# Fitting an antibody to Helicobacter PurS

The surface this antibody covers combines an exposed loop, one side of a helix and neighbouring stretches of charged and hydrophobic residues. It belongs to PurS, a subunit of Helicobacter phosphoribosylformylglycinamidine synthase. However plausible they look, all structures and binding outcomes here are computed, not measured.

Target sequence: MQVKAIVSLKDGVLDPQAKAIYHALHSCGFSMLKDIKLAREITLELDTDDEATALRIVDEMCKELLANLVIEDYRVQRP

Starting antibody Fv: VH: QVQLQESGPGLVKPSETLSLTCTVSGGSILSDDYDLGWIRQPPGKGLEWIGSIDYEGFAYYNPSLKSRVTISVDTSKNQFSLKMNSMTAADTAVYYCARLDEEEIDGTGTGYLLAPVYWGQGTLVTVSS VL: QSALTQPPSVSGAPGQRVAISCTGSSANVGSRIIVHWYQQLPRTAPKLLIYGNSNRASGVPDRFSGSQSGTSASLVITGLQPEDEADYFCQSVKGGVGRLVFGTGTKVTVL

Predicted complex (target, then binder):
Amino acid sequence: MQVKAIVSLKDGVLDPQAKAIYHALHSCGFSMLKDIKLAREITLELDTDDEATALRIVDEMCKELLANLVIEDYRVQRP
Amino acid sequence: QVQLQESGPGLVKPSETLSLTCTVSGGSILSDDYDLGWIRQPPGKGLEWIGSIDYEGFAYYNPSLKSRVTISVDTSKNQFSLKMNSMTAADTAVYYCARLDEEEIDGTGTGYLLAPVYWGQGTLVTVSS
Amino acid sequence: QSALTQPPSVSGAPGQRVAISCTGSSANVGSRIIVHWYQQLPRTAPKLLIYGNSNRASGVPDRFSGSQSGTSASLVITGLQPEDEADYFCQSVKGGVGRLVFGTGTKVTVL
Repeated sequence: MQVKAIVSLKDGVLDPQAKAIYHALHSCGFSMLKDIKLAREITLELDTDDEATALRIVDEMCKELLANLVIEDYRVQRP
Repeated sequence: QVQLQESGPGLVKPSETLSLTCTVSGGSILSDDYDLGWIRQPPGKGLEWIGSIDYEGFAYYNPSLKSRVTISVDTSKNQFSLKMNSMTAADTAVYYCARLDEEEIDGTGTGYLLAPVYWGQGTLVTVSS
Repeated sequence: QSALTQPPSVSGAPGQRVAISCTGSSANVGSRIIVHWYQQLPRTAPKLLIYGNSNRASGVPDRFSGSQSGTSASLVITGLQPEDEADYFCQSVKGGVGRLVFGTGTKVTVL
């Protein structure tokens, strides 16, 4: 069963990678760009057919490792 | 110890350009630990961020003001400046310069807090015919 | 243009507790907000009180505290003093590139 976790910085946290990309795109002439926000999508293939189990395990993976909960939020997408 | 002081005209005519300067004392004007910013407050109202400039010299502007705002740095004078074109009565406000400190949250370099920690005393700019 | 909402005013008698909310709009499930809090006395520049939701700035009395739950943050003043009568603003960063946003402001009145 495939499950996705979307990880992004919390509201109020400056993203230096987003800032660098924004700067580079403006230097390339994309001056209509007002802002940029980045996220990472983590796609997990799990050996289970039980959706509730899969969602719980992925949530635990996020809390343990996949997200830095000091500065990041995550959401687990249903398959 | 770090001090910021705004200077510039207190009165600007409609359609003219506002030019303000902020002098920084007690510290270096450029560092990868902070940005420099301009914030304004119309009398009796809330605070509005105008824009900021980082240690690489790249400026970031409030999208609602971007077309008429320029922020620049003069490191030889330890100063940074605001120019705002096409002033109207709605631009009457107290203008603050500020140092926006960046603090790495957990040592990973993934994200930073950003807050104006040091503020100038503010200068009232009135737009009147 | 700002997405940070505060009550326009709160009041309390000396010695009492007041709380000020700062609410961001969030379209994303699980999104949490990090805010900073400022005190602005009449005719003065804002002064940082709390940063990163709950950290007191240097010299700020213990009666000021901050917390966060969901997309909302709170500033609490316990043991309210007459000198606490001021405007209070929250501030955060919007988007990925460091656009500052301020709360609508709250006037604290000491009765």

Numbering is sequential along each chain rather than following an antibody scheme. The starting design is the first running best.

## Candidate 1

Problem: This candidate combines heavy-chain I to W at position 105 with light-chain G to Y at position 30, I to K at position 33 and G to K at position 95. Does the modelled complex tighten or loosen?

Solution: It loosens in the model, and the mutations are dropped. Heavy-chain I105 originally rests against target V13 and I71, while the light-chain positions only graze the target. The variant cannot be placed reliably. Every replacement is larger, so crowding is plausible, but no single mutation can be blamed.

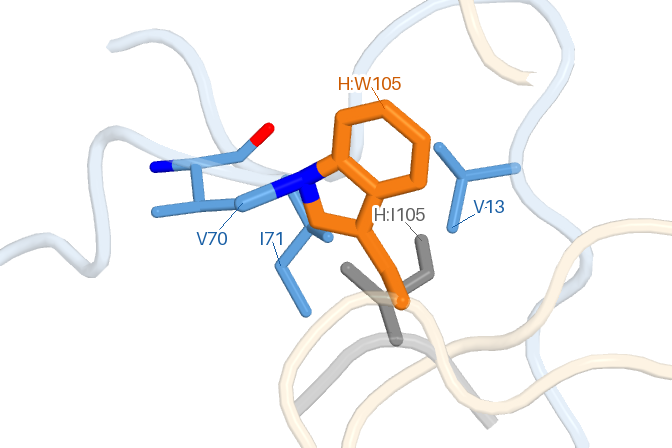
Heavy-chain I to W at position 105, with the old side chain gray, the new one orange and target V13, V70 and I71 blue. Dashes in these pictures mark polar contacts in a single prediction; some don't hold up in repeat predictions, and the text doesn't count them.

## Candidate 2

Problem: Is it a gain or a loss to combine heavy-chain Y to S at position 60 and T to S at position 110 with light-chain V to Y at position 29 and G to R at position 95?

Solution: A predicted loss, so the starting design stays. Heavy-chain Y60 lies against target K19 and Y22, and heavy-chain T110 against target I71. Serines may give up that packing, and arginine may fit poorly where glycine sits. With no dependable pose for the variant, these remain guesses.

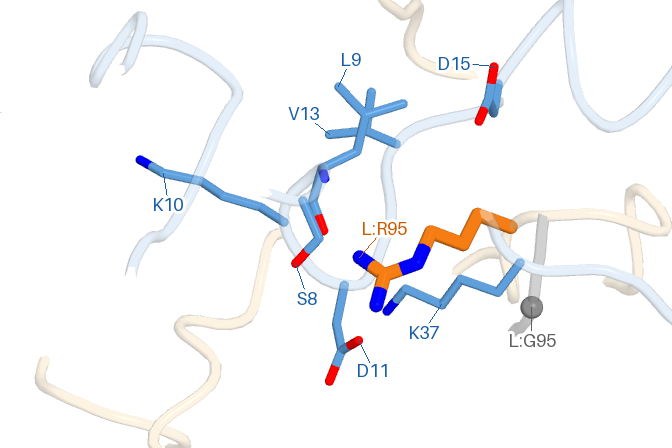
Light-chain G to R at position 95, laid onto the earlier design's pose near target L9, V13, D15 and K37.

## Candidate 3

Problem: Would I regret ordering light-chain G to S at position 30 with G to H at position 96?

Solution: Not really; predicted binding is about the same, and neither is kept. Light-chain position 30 still only brushes target D73. In CDR-L3, H96 settles against target L9, D15 and K37 and hydrogen-bonds to the backbone of target V13, but loses glycine's backbone bond with target I36. These changes may cancel.

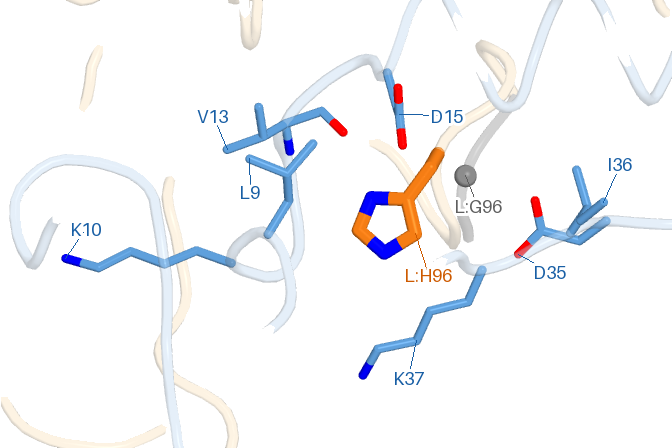
Light-chain G to H at position 96, among target L9, V13, D15, I36 and K37.

## Candidate 4

Problem: In the model, do light-chain I to Y at position 34 and R to E at position 99 tighten or loosen the complex?

Solution: Neither; modelled binding is essentially unchanged, and the running best stands. In CDR-L1, Y34 keeps isoleucine's contacts, reaches target V13 and hydrogen-bonds to the backbone of target V70. Meanwhile, light-chain position 99 loses its salt bridge with target D35, possibly offsetting a benefit from tyrosine.

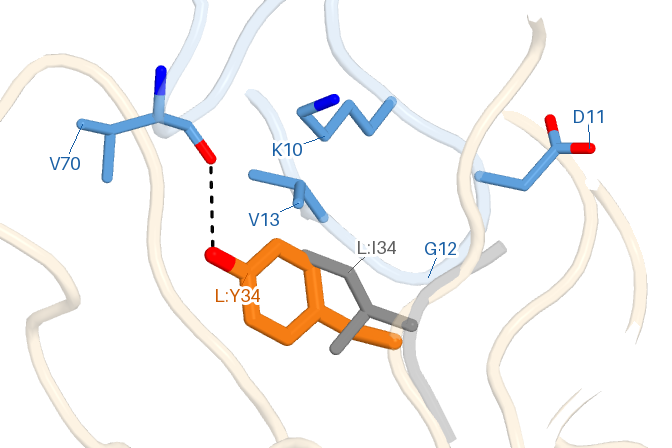
Light-chain I to Y at position 34, beside target K10, D11, V13 and V70.

## Candidate 5

Problem: Take heavy-chain T to N at position 108, G to I at position 111 and Y to K at position 112, plus light-chain G to A at position 98. Is that a gain or a loss?

Solution: Seemingly a loss in computed binding, and nothing carries forward. Heavy-chain Y112 normally covers target L14 and P16 and bonds to the backbone of that leucine; the other positions contribute little direct contact. Removing the ring or enlarging the adjacent glycine could unsettle CDR-H3, but the variant's placement is too uncertain to tell.

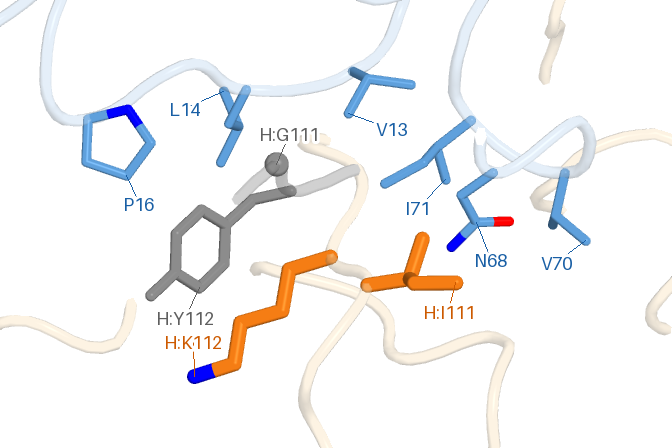
Heavy-chain Y to K at position 112 and G to I at position 111, with target V13, L14, P16 and I71.

## Candidate 6

Problem: Is light-chain I to Y at position 34 with V to S at position 97 an order I'd regret?

Solution: No, predicted binding improves, and this becomes the running best. Light-chain Y34 lies against target K10, G12 and V13 and again bonds to the backbone of target V70. Light-chain S97 preserves valine's contact with target Y22 and adds side-chain and backbone hydrogen bonds to target D35. Both hydroxyls appear to find polar partners, though neither mutation is tested alone.

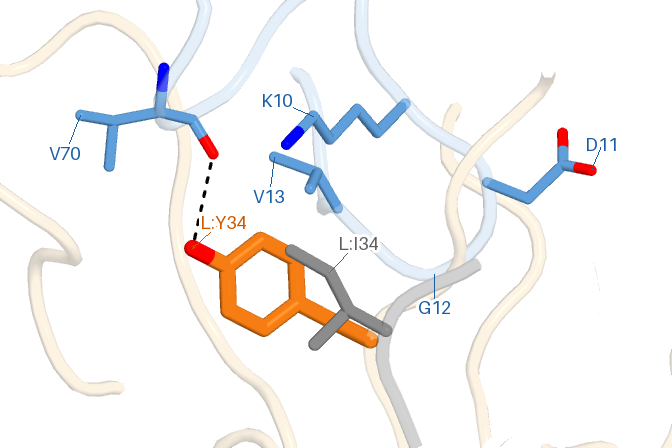
Light-chain I to Y at position 34, with target K10, D11, G12, V13 and V70.

## Candidate 7

Problem: Does the modelled complex tighten or loosen with heavy-chain T to R at position 110 and light-chain R to S at position 32, K to R at position 94 and G to S at position 95?

Solution: It is predicted to tighten, and all four mutations are kept. Light-chain S32 removes a positive charge near target K10 and adds a hydrogen bond to target D73. Light-chain R94 forms a salt bridge with target D35, and light-chain S95 bonds backbone to backbone with target D15. Heavy-chain R110 looks less comfortable, giving up contact with target I71 and approaching the like-charged target R40. Credit belongs to the set.

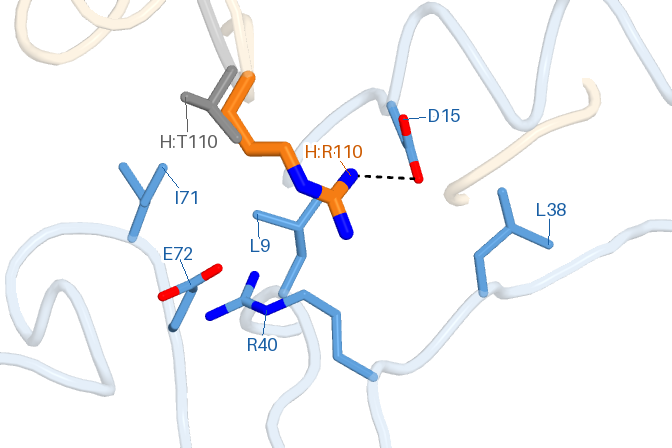
Heavy-chain T to R at position 110, near target R40, I71 and E72.

## Candidate 8

Problem: Would you call light-chain V to A at position 29 a gain or a loss?

Solution: A predicted gain, and it joins the running best. Neither residue at this CDR-L1 position touches the target consistently, and heavy-chain F58 actually loses contact with target Y22 and H26. The contacts do not explain the improvement; perhaps the smaller side chain lets its loop settle differently.

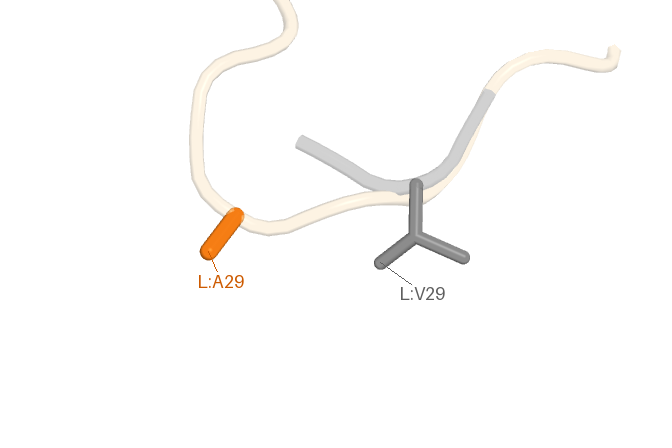
Light-chain V to A at position 29, with the old binder laid onto the new pose and no target residue close enough to draw.

## Candidate 9

Problem: Would I be sorry to order light-chain A to P at position 57?

Solution: Not especially; expected binding hardly moves, and alanine stays. Proline restricts the backbone, but this CDR-L2 position has no lasting target contact in either form.

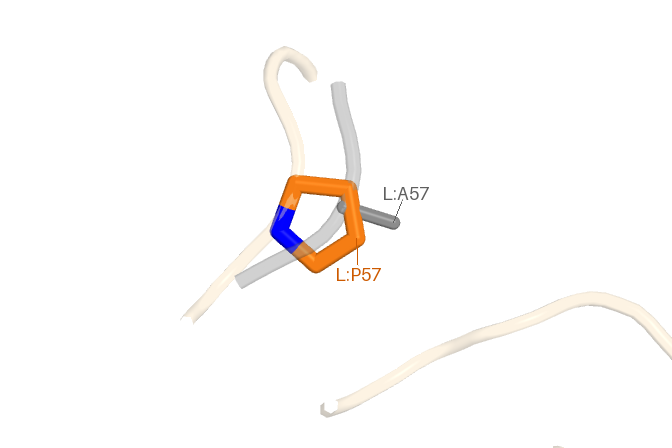
Light-chain A to P at position 57, with no target residue close enough to draw.

## Candidate 10

Problem: Does light-chain N to K at position 55 tighten or loosen the computed complex?

Solution: Neither; the prediction is about level, and the running best is unchanged. Asparagine makes no stable target contact from this part of CDR-L2, and lysine's added charge finds no partner there either.

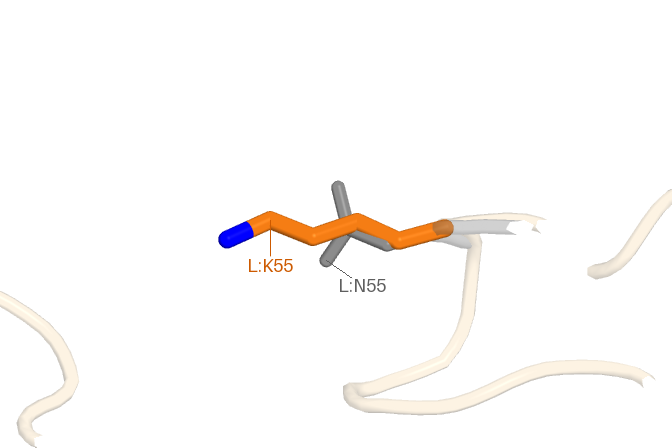
Light-chain N to K at position 55, with no target residue near enough to show.

## Candidate 11

Problem: Are light-chain G to I at position 30 and G to Y at position 96 together a gain or a loss?

Solution: A large predicted loss, so both are discarded. Light-chain G96 hydrogen-bonds through its backbone to target D35 and I36. Tyrosine leans on target I36 and K37 but loses those bonds, while light-chain position 30 stops brushing target D73. Heavy-chain framework contacts with target S31 and K34 also disappear, suggesting a wider shift.

Histidine at light-chain position 96 is tolerated in candidate 3, where some backbone bonding survives. Losing that bonding may therefore matter more than size alone, although the isoleucine could share the blame.

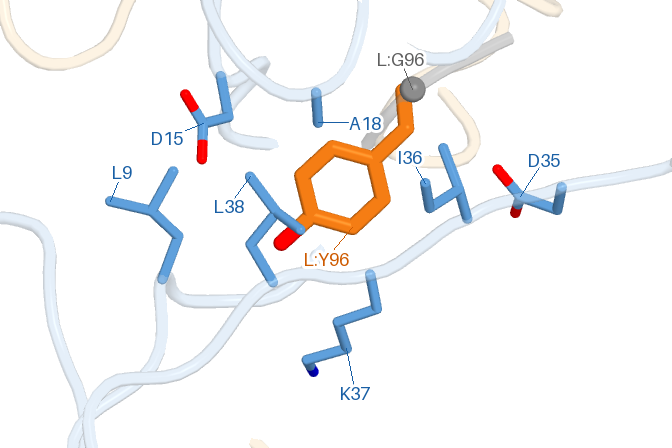
Light-chain G to Y at position 96, among target D15, D35, I36 and K37.

## Candidate 12

Problem: Is light-chain R to S at position 99 something I'd regret?

Solution: Not really; computed binding is much the same, and arginine stays. Its original salt bridge with target D35 is already absent in the running best, so serine has no direct contact to replace. Elsewhere, heavy-chain Y60 loses its packing and light-chain R94 its salt bridge, without evident cost.

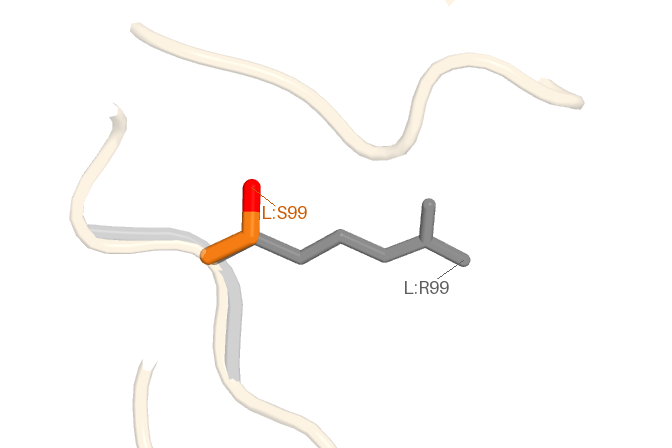
Light-chain R to S at position 99, with no target residue within drawing distance.

## Candidate 13

Problem: In the model, do heavy-chain R to F at position 110 and G to R at position 111 tighten or loosen the complex?

Solution: They loosen the modelled complex and are not kept. In the running best, heavy-chain R110 now touches target I71 and forms a salt bridge with target E72, despite nearby target R40. Phenylalanine only grazes target N68 and I71, and heavy-chain R111 finds no steady partner. Heavy-chain I105 also leaves target V13 and I71, suggesting that the pair displaces CDR-H3.

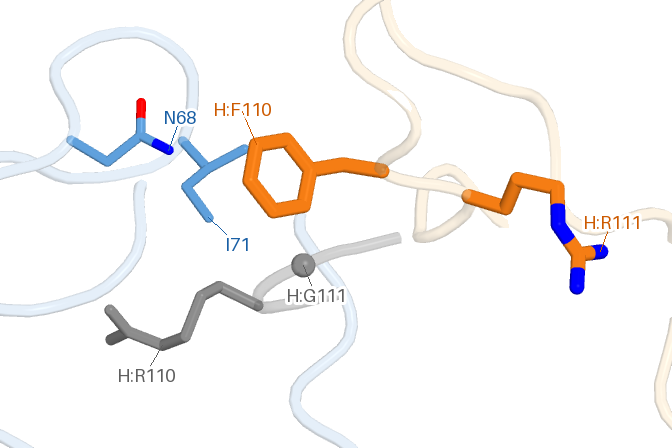
Heavy-chain R to F at position 110 and G to R at position 111, with the old binder laid onto the new pose near target N68 and I71.

## Candidate 14

Problem: In your view, is light-chain R to N at position 94 a gain or a loss?

Solution: Seemingly a wash in predicted binding, so arginine remains. Asparagine still touches target D35 but cannot form the salt bridge, which suggests that this charge pair adds little.

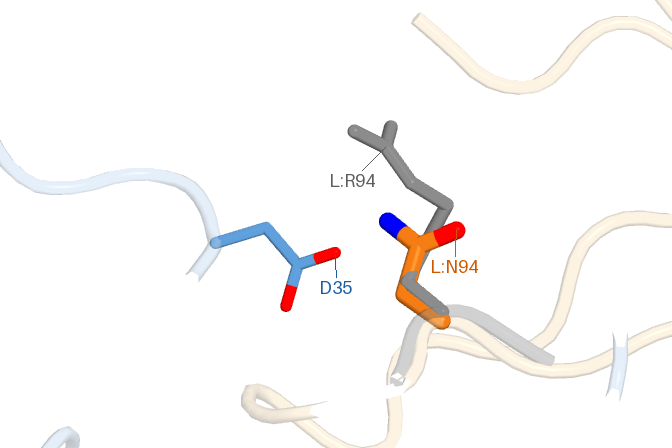
Light-chain R to N at position 94, beside target D35.

## Candidate 15

Problem: Would I regret ordering heavy-chain E to L at position 102 with T to S at position 108?

Solution: No, binding is predicted to improve, and both are kept. Heavy-chain position 102 trades a salt bridge with target K19 for faint contact with target L14, while heavy-chain position 108 skims target N68 and I71 as before. The contacts offer no clear explanation. Heavy-chain D35 and D54 also pair with target K19, so another acid may cost more to strip of water than it returns.

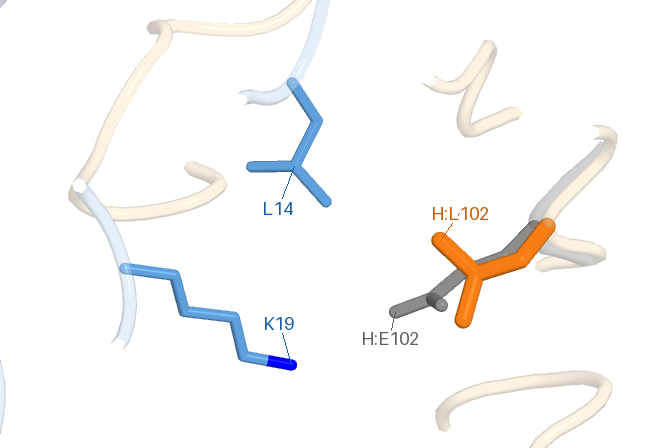
Heavy-chain E to L at position 102, with target L14 and K19.

## The resulting design

Candidate 15 is the overall best, with far better predicted binding than the start and a confidently modelled interface. It carries heavy-chain L102, S108 and R110, and light-chain A29, S32, Y34, R94, S95 and S97.

Final sequence: VH: QVQLQESGPGLVKPSETLSLTCTVSGGSILSDDYDLGWIRQPPGKGLEWIGSIDYEGFAYYNPSLKSRVTISVDTSKNQFSLKMNSMTAADTAVYYCARLDLEEIDGSGRGYLLAPVYWGQGTLVTVSS VL: QSALTQPPSVSGAPGQRVAISCTGSSANAGSSIYVHWYQQLPRTAPKLLIYGNSNRASGVPDRFSGSQSGTSASLVITGLQPEDEADYFCQSVRSGSGRLVFGTGTKVTVL

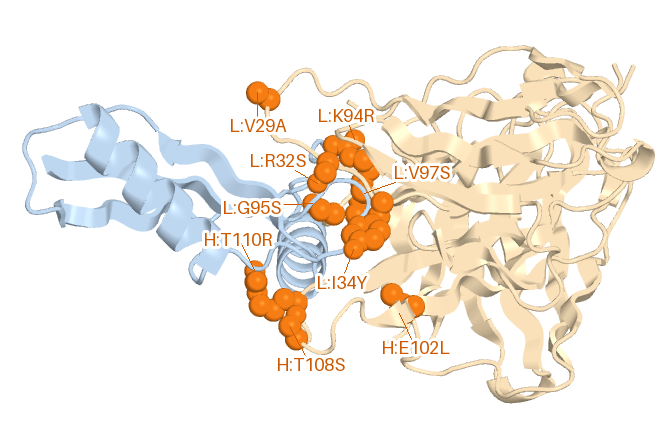
The whole final complex, with the target pale blue, the binder pale orange and side chains that differ from the start as orange spheres.

## What does this target want from a binder?

The predictions favor backbone hydrogen bonding along the target's exposed loops: light-chain S32 and Y34 with target D11, heavy-chain Y112 with target L14, and light-chain S95 and G96 with target D15 and I36. Small hydroxyl side chains at light-chain positions 32 and 97 suit the acidic target D73 and D35, and tyrosine at light-chain position 34 supplies both packing and a hydrogen bond.

On the heavy chain, the favored design places aliphatic I105 against target V13 and I71, aromatic F58 and Y60 along the target helix, and acidic D35 and D54 beside target K19. Heavy-chain D106 bonds to target N68, and heavy-chain R110 pairs with target E72. Some salt bridges appear dispensable, including those from heavy-chain position 102 and light-chain position 94.

The predictions discourage long basic residues at light-chain position 95, losing the backbone bonds at light-chain position 96, enlarging heavy-chain I105 or G111, and removing the rings of heavy-chain Y60 or Y112. Each warning comes from combined mutations, so it marks a likely risk rather than an isolated cause.